Target, a DNA-binding protein from Listeria booriae (possibly a single domain of it): MERDKVQQVLKEHILTTAEARAITNQSPQAFKNAVLEKRILPIYHHERVRLFWKEDVLKYAAEVKKRKAETFGDS

Starting binder, a 121-residue nanobody: QVQLQESGGGVVGPGGSLRLACAFSGRTSSVSLVAWFRQTPGEERDFVAAIILEREITSYGDFVEGRFTITRDNAKNTVNLQMNFLKPEDTADYYCAAVEIRGLNNLRFYWGQGTQVTVSS

Folding the sequences together gives this model.
Amino acid sequence: MERDKVQQVLKEHILTTAEARAITNQSPQAFKNAVLEKRILPIYHHERVRLFWKEDVLKYAAEVKKRKAETFGDS
Amino acid sequence: QVQLQESGGGVVGPGGSLRLACAFSGRTSSVSLVAWFRQTPGEERDFVAAIILEREITSYGDFVEGRFTITRDNAKNTVNLQMNFLKPEDTADYYCAAVEIRGLNNLRFYWGQGTQVTVSS
Repeated sequence: MERDKVQQVLKEHILTTAEARAITNQSPQAFKNAVLEKRILPIYHHERVRLFWKEDVLKYAAEVKKRKAETFGDS
Repeated sequence: QVQLQESGGGVVGPGGSLRLACAFSGRTSSVSLVAWFRQTPGEERDFVAAIILEREITSYGDFVEGRFTITRDNAKNTVNLQMNFLKPEDTADYYCAAVEIRGLNNLRFYWGQGTQVTVSS
């Protein structure tokens, strides 16, 4: 009811770690390192929750794709 | 640990407008989203509108059909619901809720006491 509607609104704009990795096309270790290096920042709510703004993930995914193209193209 | 106070309800004729306010206080930094719901006696609460505070992203129930606008006043810890083109079926108790996100499947709701909107036919 109320909880379900609020969850629906949130899911349109907030991603879990697994959903974010599906967009960036990265291994769990690569994504974990990106978070540790602050290349993408999670939303914090001190509940051991790792959520990300969808907009931020899309921007970071474009950076990852550009970096891979530069590395692969130079080999 | 979050208190809410609704205001702005009243009686209006069809086609009229009202502006509801939801003032919240207490541990307000933990609040991620504010939502409005409405309820008629004997029914479940219906979703009216929500705003995600950090990015001011809004969502509306289907029955709103562009007639209502939810906005945030950061300086006042207040969320407003502008209600235009009111119809008799909009008559209800309107409740705001502050929502703390502890996880996508772990939400904590804090409710106000409600404000009555009556649209006379």

The site was largely helical. Target V6, V9, L10, I14, I43, L51 and W53 formed a hydrophobic surface, accompanied by polar and charged residues such as E2, R3, Q7, K11, H13, E55 and D56. Numbering ran sequentially along each chain and followed no antibody scheme.

At the start, the nanobody's CDR2 lay against target V9, L10, H13 and W53, with binder R55 salt-bridged to target E55 and D56. CDR3 covered target residues from E2 to L10 and reached L51, while L33 of CDR1 touched target V6 and L10. Framework residues met the target's N-terminal end. All structures and binding changes were computed, not measured in the lab. Each variant was compared with the parent sequence, the best design up to that point.

For the S32F variant, the predicted strength of binding grew greatly. S32 in CDR1 had made no steady contact, whereas phenylalanine rested against target L10, I14, I43 and W53. The ring probably covered hydrophobic surface that a small, polar serine left open. Binder F37, F47 and L104 also gained contacts, although binder I101 loosened from target L10. S32F was carried forward.

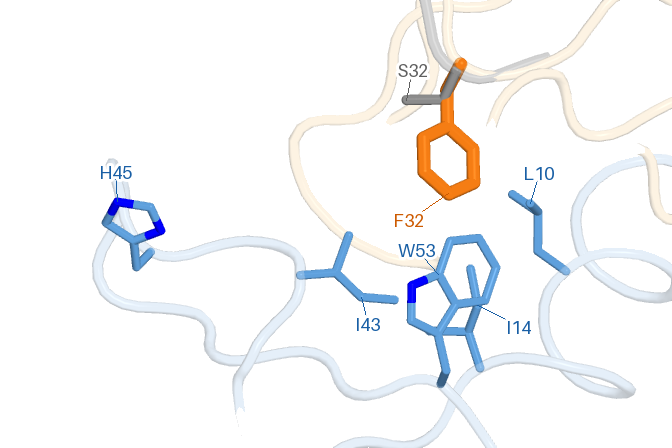
S32F with target L10, I14, I43, H45 and W53, showing the old side chain in gray, the new one in orange and target residues in blue. In every panel, a dashed line is a polar contact in that particular model; the text follows the consensus of the predictions, so the two can differ.

As I read the prediction, N105Y was a non-event for binding. In the parent sequence, N105 of CDR3 only grazed target Q7 and K11. Tyrosine lay against both and hydrogen-bonded to K11, but binder L104 lost its backbone hydrogen bond to target Q7 and its contact with target L51. At target L10, binder I101 gained contact as binder L33 lost it. The gains and losses may have cancelled, and the substitution was not kept.

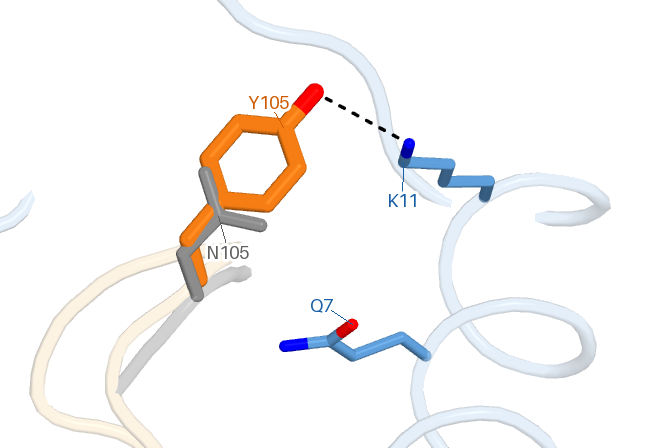
N105Y beside target Q7 and K11.

The computed affinity of E54D/R55G/F109L, set against the parent sequence, came out far behind. Binder E54 and R55 had leaned on target W53, R55 had paired with target E55 and D56, and F109 of CDR3 had covered target E2, R3 and V6. The variant could not be placed reliably on the target. Glycine could not have kept the salt bridges, but that cost was inseparable from the effects of the other substitutions.

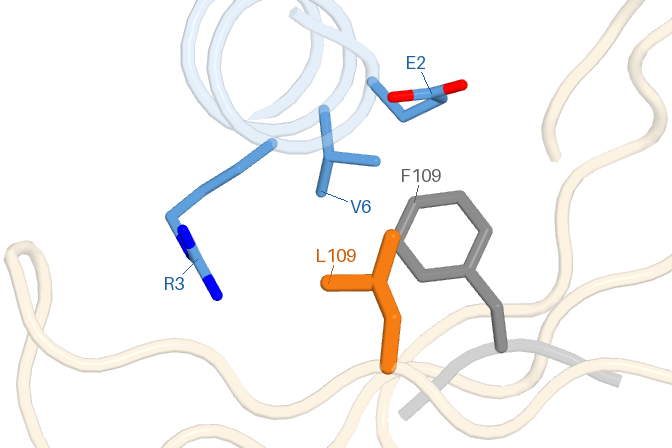
F109L beside target E2, R3 and V6.

With L107T in place, the parent sequence was expected to remain the better binder. L107 in CDR3 had nestled against target V6, Q7 and L10. Threonine kept the backbone hydrogen bond to target R3 and added a further bond to it, but gave up the packing, and binder F37, F47 and L104 lost contacts too. The new polar interaction apparently did not repay the loss of hydrophobic contact.

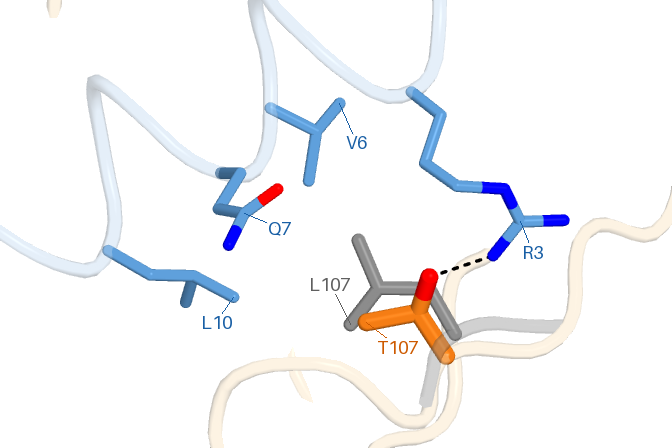
L107T among target R3, V6, Q7 and L10.

Introducing L33V/R102N/L107W into the binder sharply lowered its predicted affinity. Binder L33 and L107 had shared target V6 and L10, while R102 in CDR3 had formed a salt bridge with target E47. No dependable pose emerged. Shortening one leucine and replacing the other with a bulky indole may have spoiled the fit to the helix, though the lost charge could also have mattered.

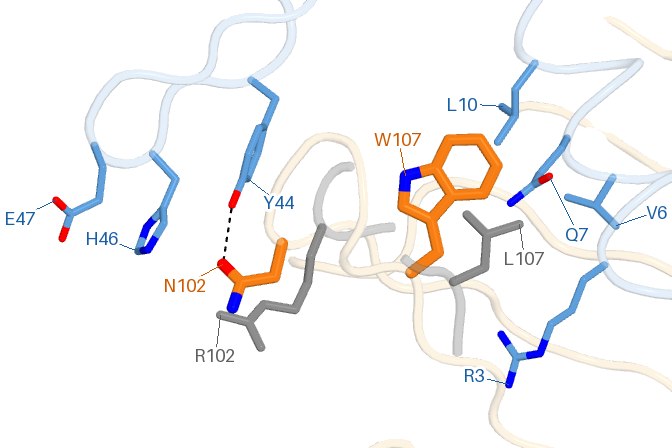
L107W and R102N with target R3, V6, Q7, L10, Y44, H46 and E47.

For the R55F variant, the modelled strength of binding shrank drastically. Binder R55 had combined packing against target W53 with salt bridges to target E55 and D56, and with phenylalanine the binding geometry became uncertain. An aromatic ring might suit the tryptophan, but it offered no charge to the carboxylates. This single substitution suggested that arginine's charge and reach helped anchor CDR2.

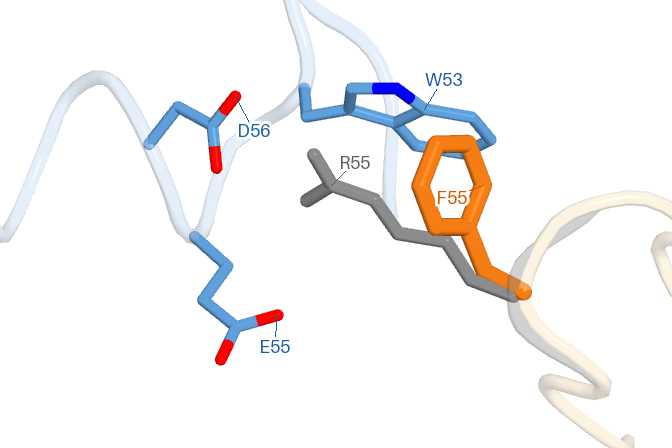
R55F laid onto the pose of the parent sequence, with target W53, E55 and D56.

I read I101R as a large predicted loss for binding. I101 in CDR3 had only brushed target L10 and L51. Arginine lay against target Y44 instead, while binder L104 lost contact with target I14 and binder F109 with target E2. A charged group was probably ill suited to this nonpolar part of the site.

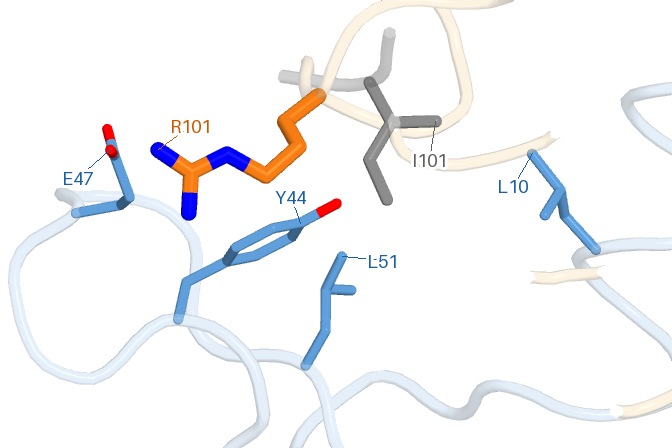
I101R with target L10, Y44, E47 and L51.

Set against the parent sequence, the predicted affinity of I101H came out far behind. Where isoleucine had lightly touched target L10 and L51, histidine merely skimmed L10, and framework F37 and F47 lost their respective contacts with target V6 and V9. The imidazole seemed to bring polarity into a hydrophobic area without improving the packing.

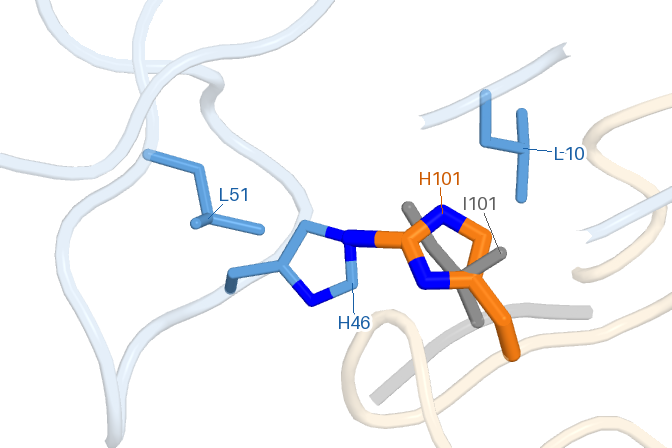
I101H with target L10, H46 and L51.

Once I101M was made, the parent sequence was outperformed in predicted binding. Methionine turned the glancing contacts of isoleucine into real packing against target L10 and L51, and reached target I14 as well. Binder R102 gained a backbone hydrogen bond to target H45, and binder N105 a hydrogen bond to target K11. A longer, flexible, nonpolar chain plausibly reached surface that the branched isoleucine could not. I101M joined S32F in the parent sequence.

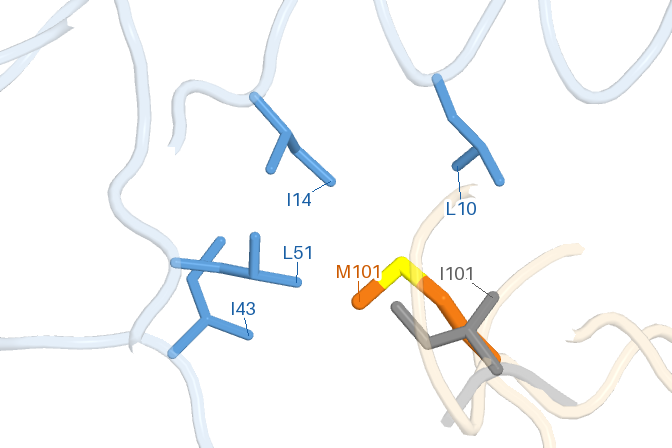
I101M with target L10, I14, I43 and L51.

Introducing F32R/E54R/L107P cut the computed affinity steeply. Binder F32 had covered the patch around target I14, E54 had touched target W53, and L107 had supplied both packing and a backbone hydrogen bond to target R3. The variant had no trustworthy placement. A charge facing the hydrophobic patch, a charge reversal in CDR2 and a proline constraining CDR3 were all plausible causes.

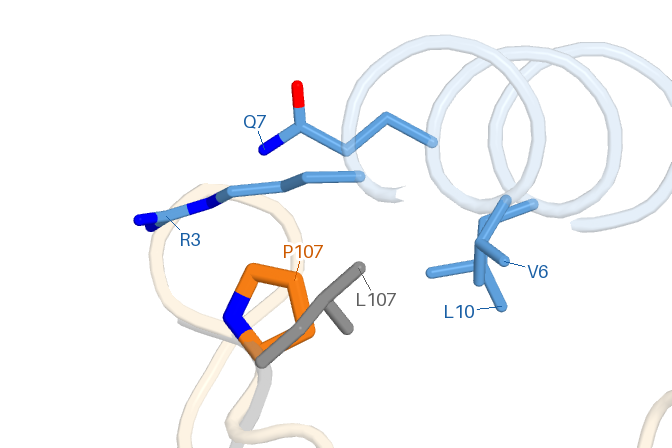
L107P among target R3, V6, Q7 and L10.

For the L104I variant, the predicted strength of binding persisted at about the same level. Both isomers at this CDR3 position contacted target L10, K11, I14 and L51, although binder N105 lost its hydrogen bond to target K11. The position appeared to tolerate different branching when size and hydrophobicity were preserved. The parent sequence kept its leucine.

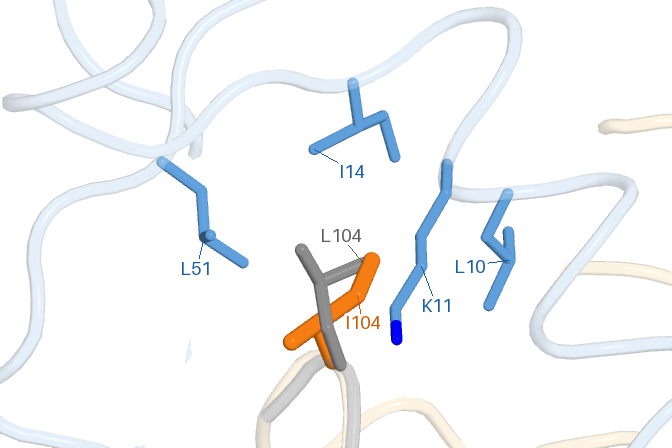
L104I beside target L10, K11, I14 and L51.

To my eye, I52E/R102H/F109I was a heavy loss for modelled binding. The nanobody adopted a different pose. I52 in CDR2 had sat against target L10, H13 and W53, whereas glutamate met target I43. Binder H102 made no steady contact, and binder I109 lay at target Q7, L10 and K11, away from phenylalanine's place at E2, R3 and V6. A carboxylate at a hydrophobic contact may have driven the shift, but it was not tested alone.

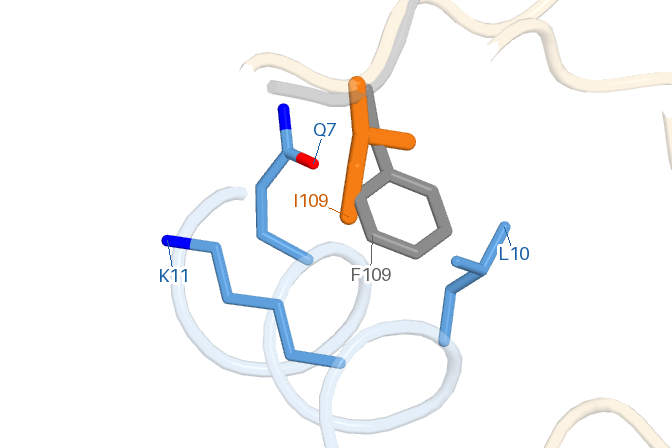
F109I with target Q7, L10 and K11, the previous binder laid onto the variant's pose.

With M101F in place, the parent sequence was predicted to be the better binder. Phenylalanine contacted target L10, I14 and L51 just as methionine had, but the hydrogen bonds from binder R102 to target H45 and from binder N105 to target K11 disappeared. The rigid ring may have displaced neighbouring parts of CDR3, which suggested that shape mattered here along with hydrophobicity.

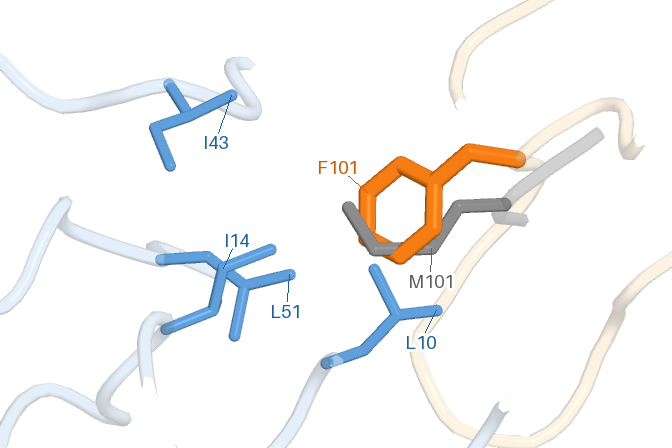
M101F with target L10, I14, I43 and L51.

Introducing L33A/R55K/L104Y greatly lowered the expected affinity. Binder L33 had touched target V6 and L10, R55 had bridged to target E55 and D56, and L104 had rested on target L10, K11, I14 and L51. No convincing complex was obtained. Lysine kept the positive charge but lacked arginine's broad guanidinium group, and the leucines gave way to much smaller and larger side chains. Any of these changes could have contributed.

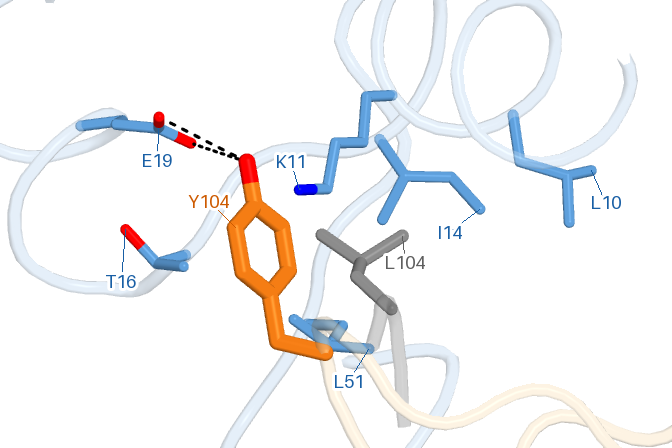
L104Y with target L10, K11, I14, T16, E19 and L51.

For the F32S/M101L/N105D variant, the computed strength of binding fell a long way. Binder S32 only grazed target H45, forfeiting the ring's contacts with target L10, I14, I43 and W53. Binder L101 retained target L51 but not L10 or I14, and binder R102 lost its backbone hydrogen bond. Binder D105 formed a salt bridge with target K11, which was apparently too little to offset the lost packing.

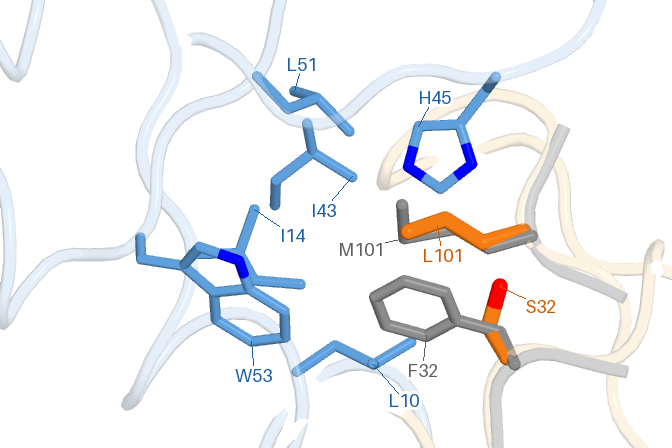
M101L and F32S with target L10, I14, I43, H45, L51 and W53.

The way I saw it, V34I/I57Y/N105Y was a gain for predicted binding. Y57 in CDR2 kept isoleucine's contacts with target H13 and W53 and added a hydrogen bond to target E55. Binder Y105 preserved the hydrogen bond to target K11 while adding packing against Q7 and K11. Position 34 in CDR1 made no steady contact before or after. Binder L33 and I52 drew away from target L10, and binder F37 from target V6. Tyrosine's ring and hydroxyl may have suited these partly polar surroundings, but no single substitution could be credited, and N105Y alone had been neutral in an earlier background. All three were carried forward.

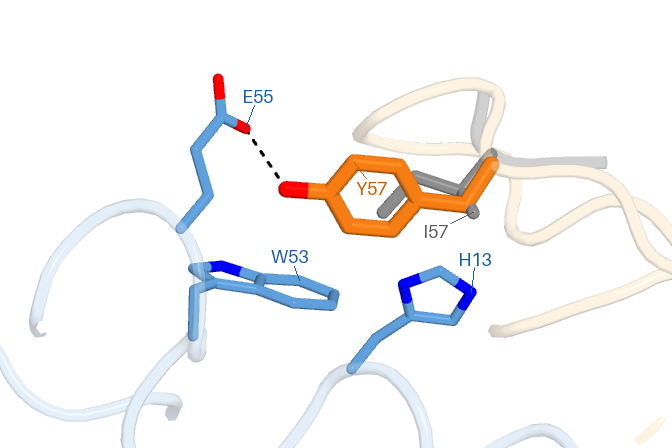
I57Y beside target H13, W53 and E55.

The modelled affinity of R55Y/Y57L/R102I trailed the parent sequence by a wide margin. Binder R55 and Y57 had both engaged target W53 and E55, with R55 also reaching D56, and binder R102 had made backbone-to-backbone hydrogen bonds with target H46 and E47. The variant's pose was unresolved. Losing R55 was a likely contributor, given R55F, though the other substitutions were not isolated.

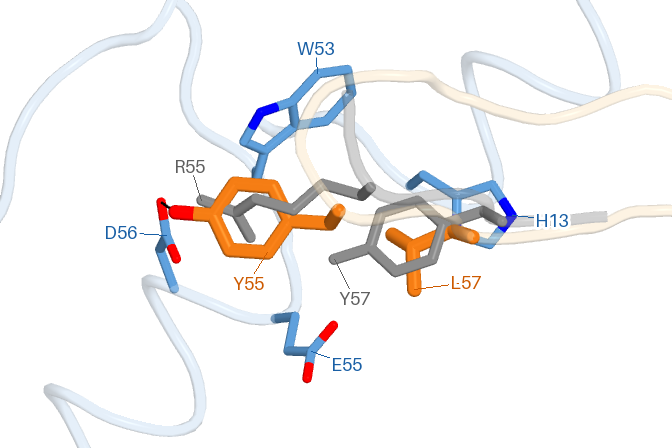
R55Y and Y57L with target H13, W53, E55 and D56.

The best design overall was S32F/V34I/I57Y/I101M/N105Y, which had a confidently modelled interface and was predicted to bind far better than the starting nanobody: QVQLQESGGGVVGPGGSLRLACAFSGRTSSVFLIAWFRQTPGEERDFVAAIILEREYTSYGDFVEGRFTITRDNAKNTVNLQMNFLKPEDTADYYCAAVEMRGLYNLRFYWGQGTQVTVSS

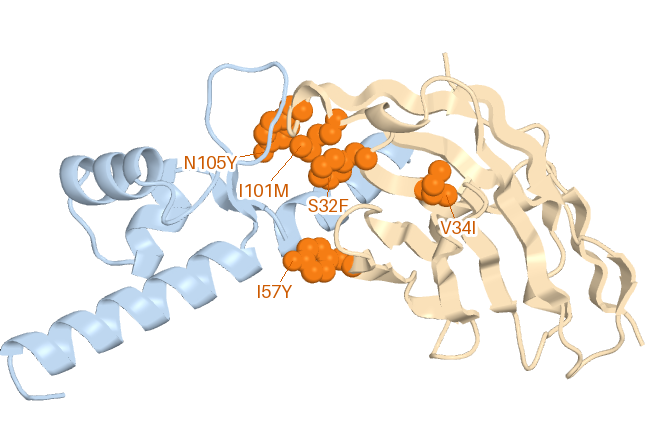
The whole final complex, with the target in pale blue, the binder in pale orange and the side chains that differ from the start as orange spheres.

Taken together, the predictions favored well-fitted nonpolar coverage of target L10, I14, L51 and W53. The clearest evidence was for phenylalanine at binder position 32 and flexible methionine at 101. Leucine was preferred at binder position 107, against target V6 and L10, while position 104 accepted leucine or isoleucine. Binder L33, I52 and F109 also stayed in the interface, although they were only ever replaced in combinations, and framework F37, R45, F47 and W111 supported the target's N-terminal helix.

Among the polar contacts, the predictions favored arginine at binder position 55, facing target E55 and D56: every variant that replaced it lacked a reliable pose. Tyrosines at binder positions 57 and 105, each able to pack and hydrogen-bond, were favored as a set with V34I. The predictions argued against arginine, histidine or phenylalanine at binder position 101, against small polar residues at 32 or 107, and against giving up hydrophobic packing in exchange for an extra hydrogen bond or salt bridge.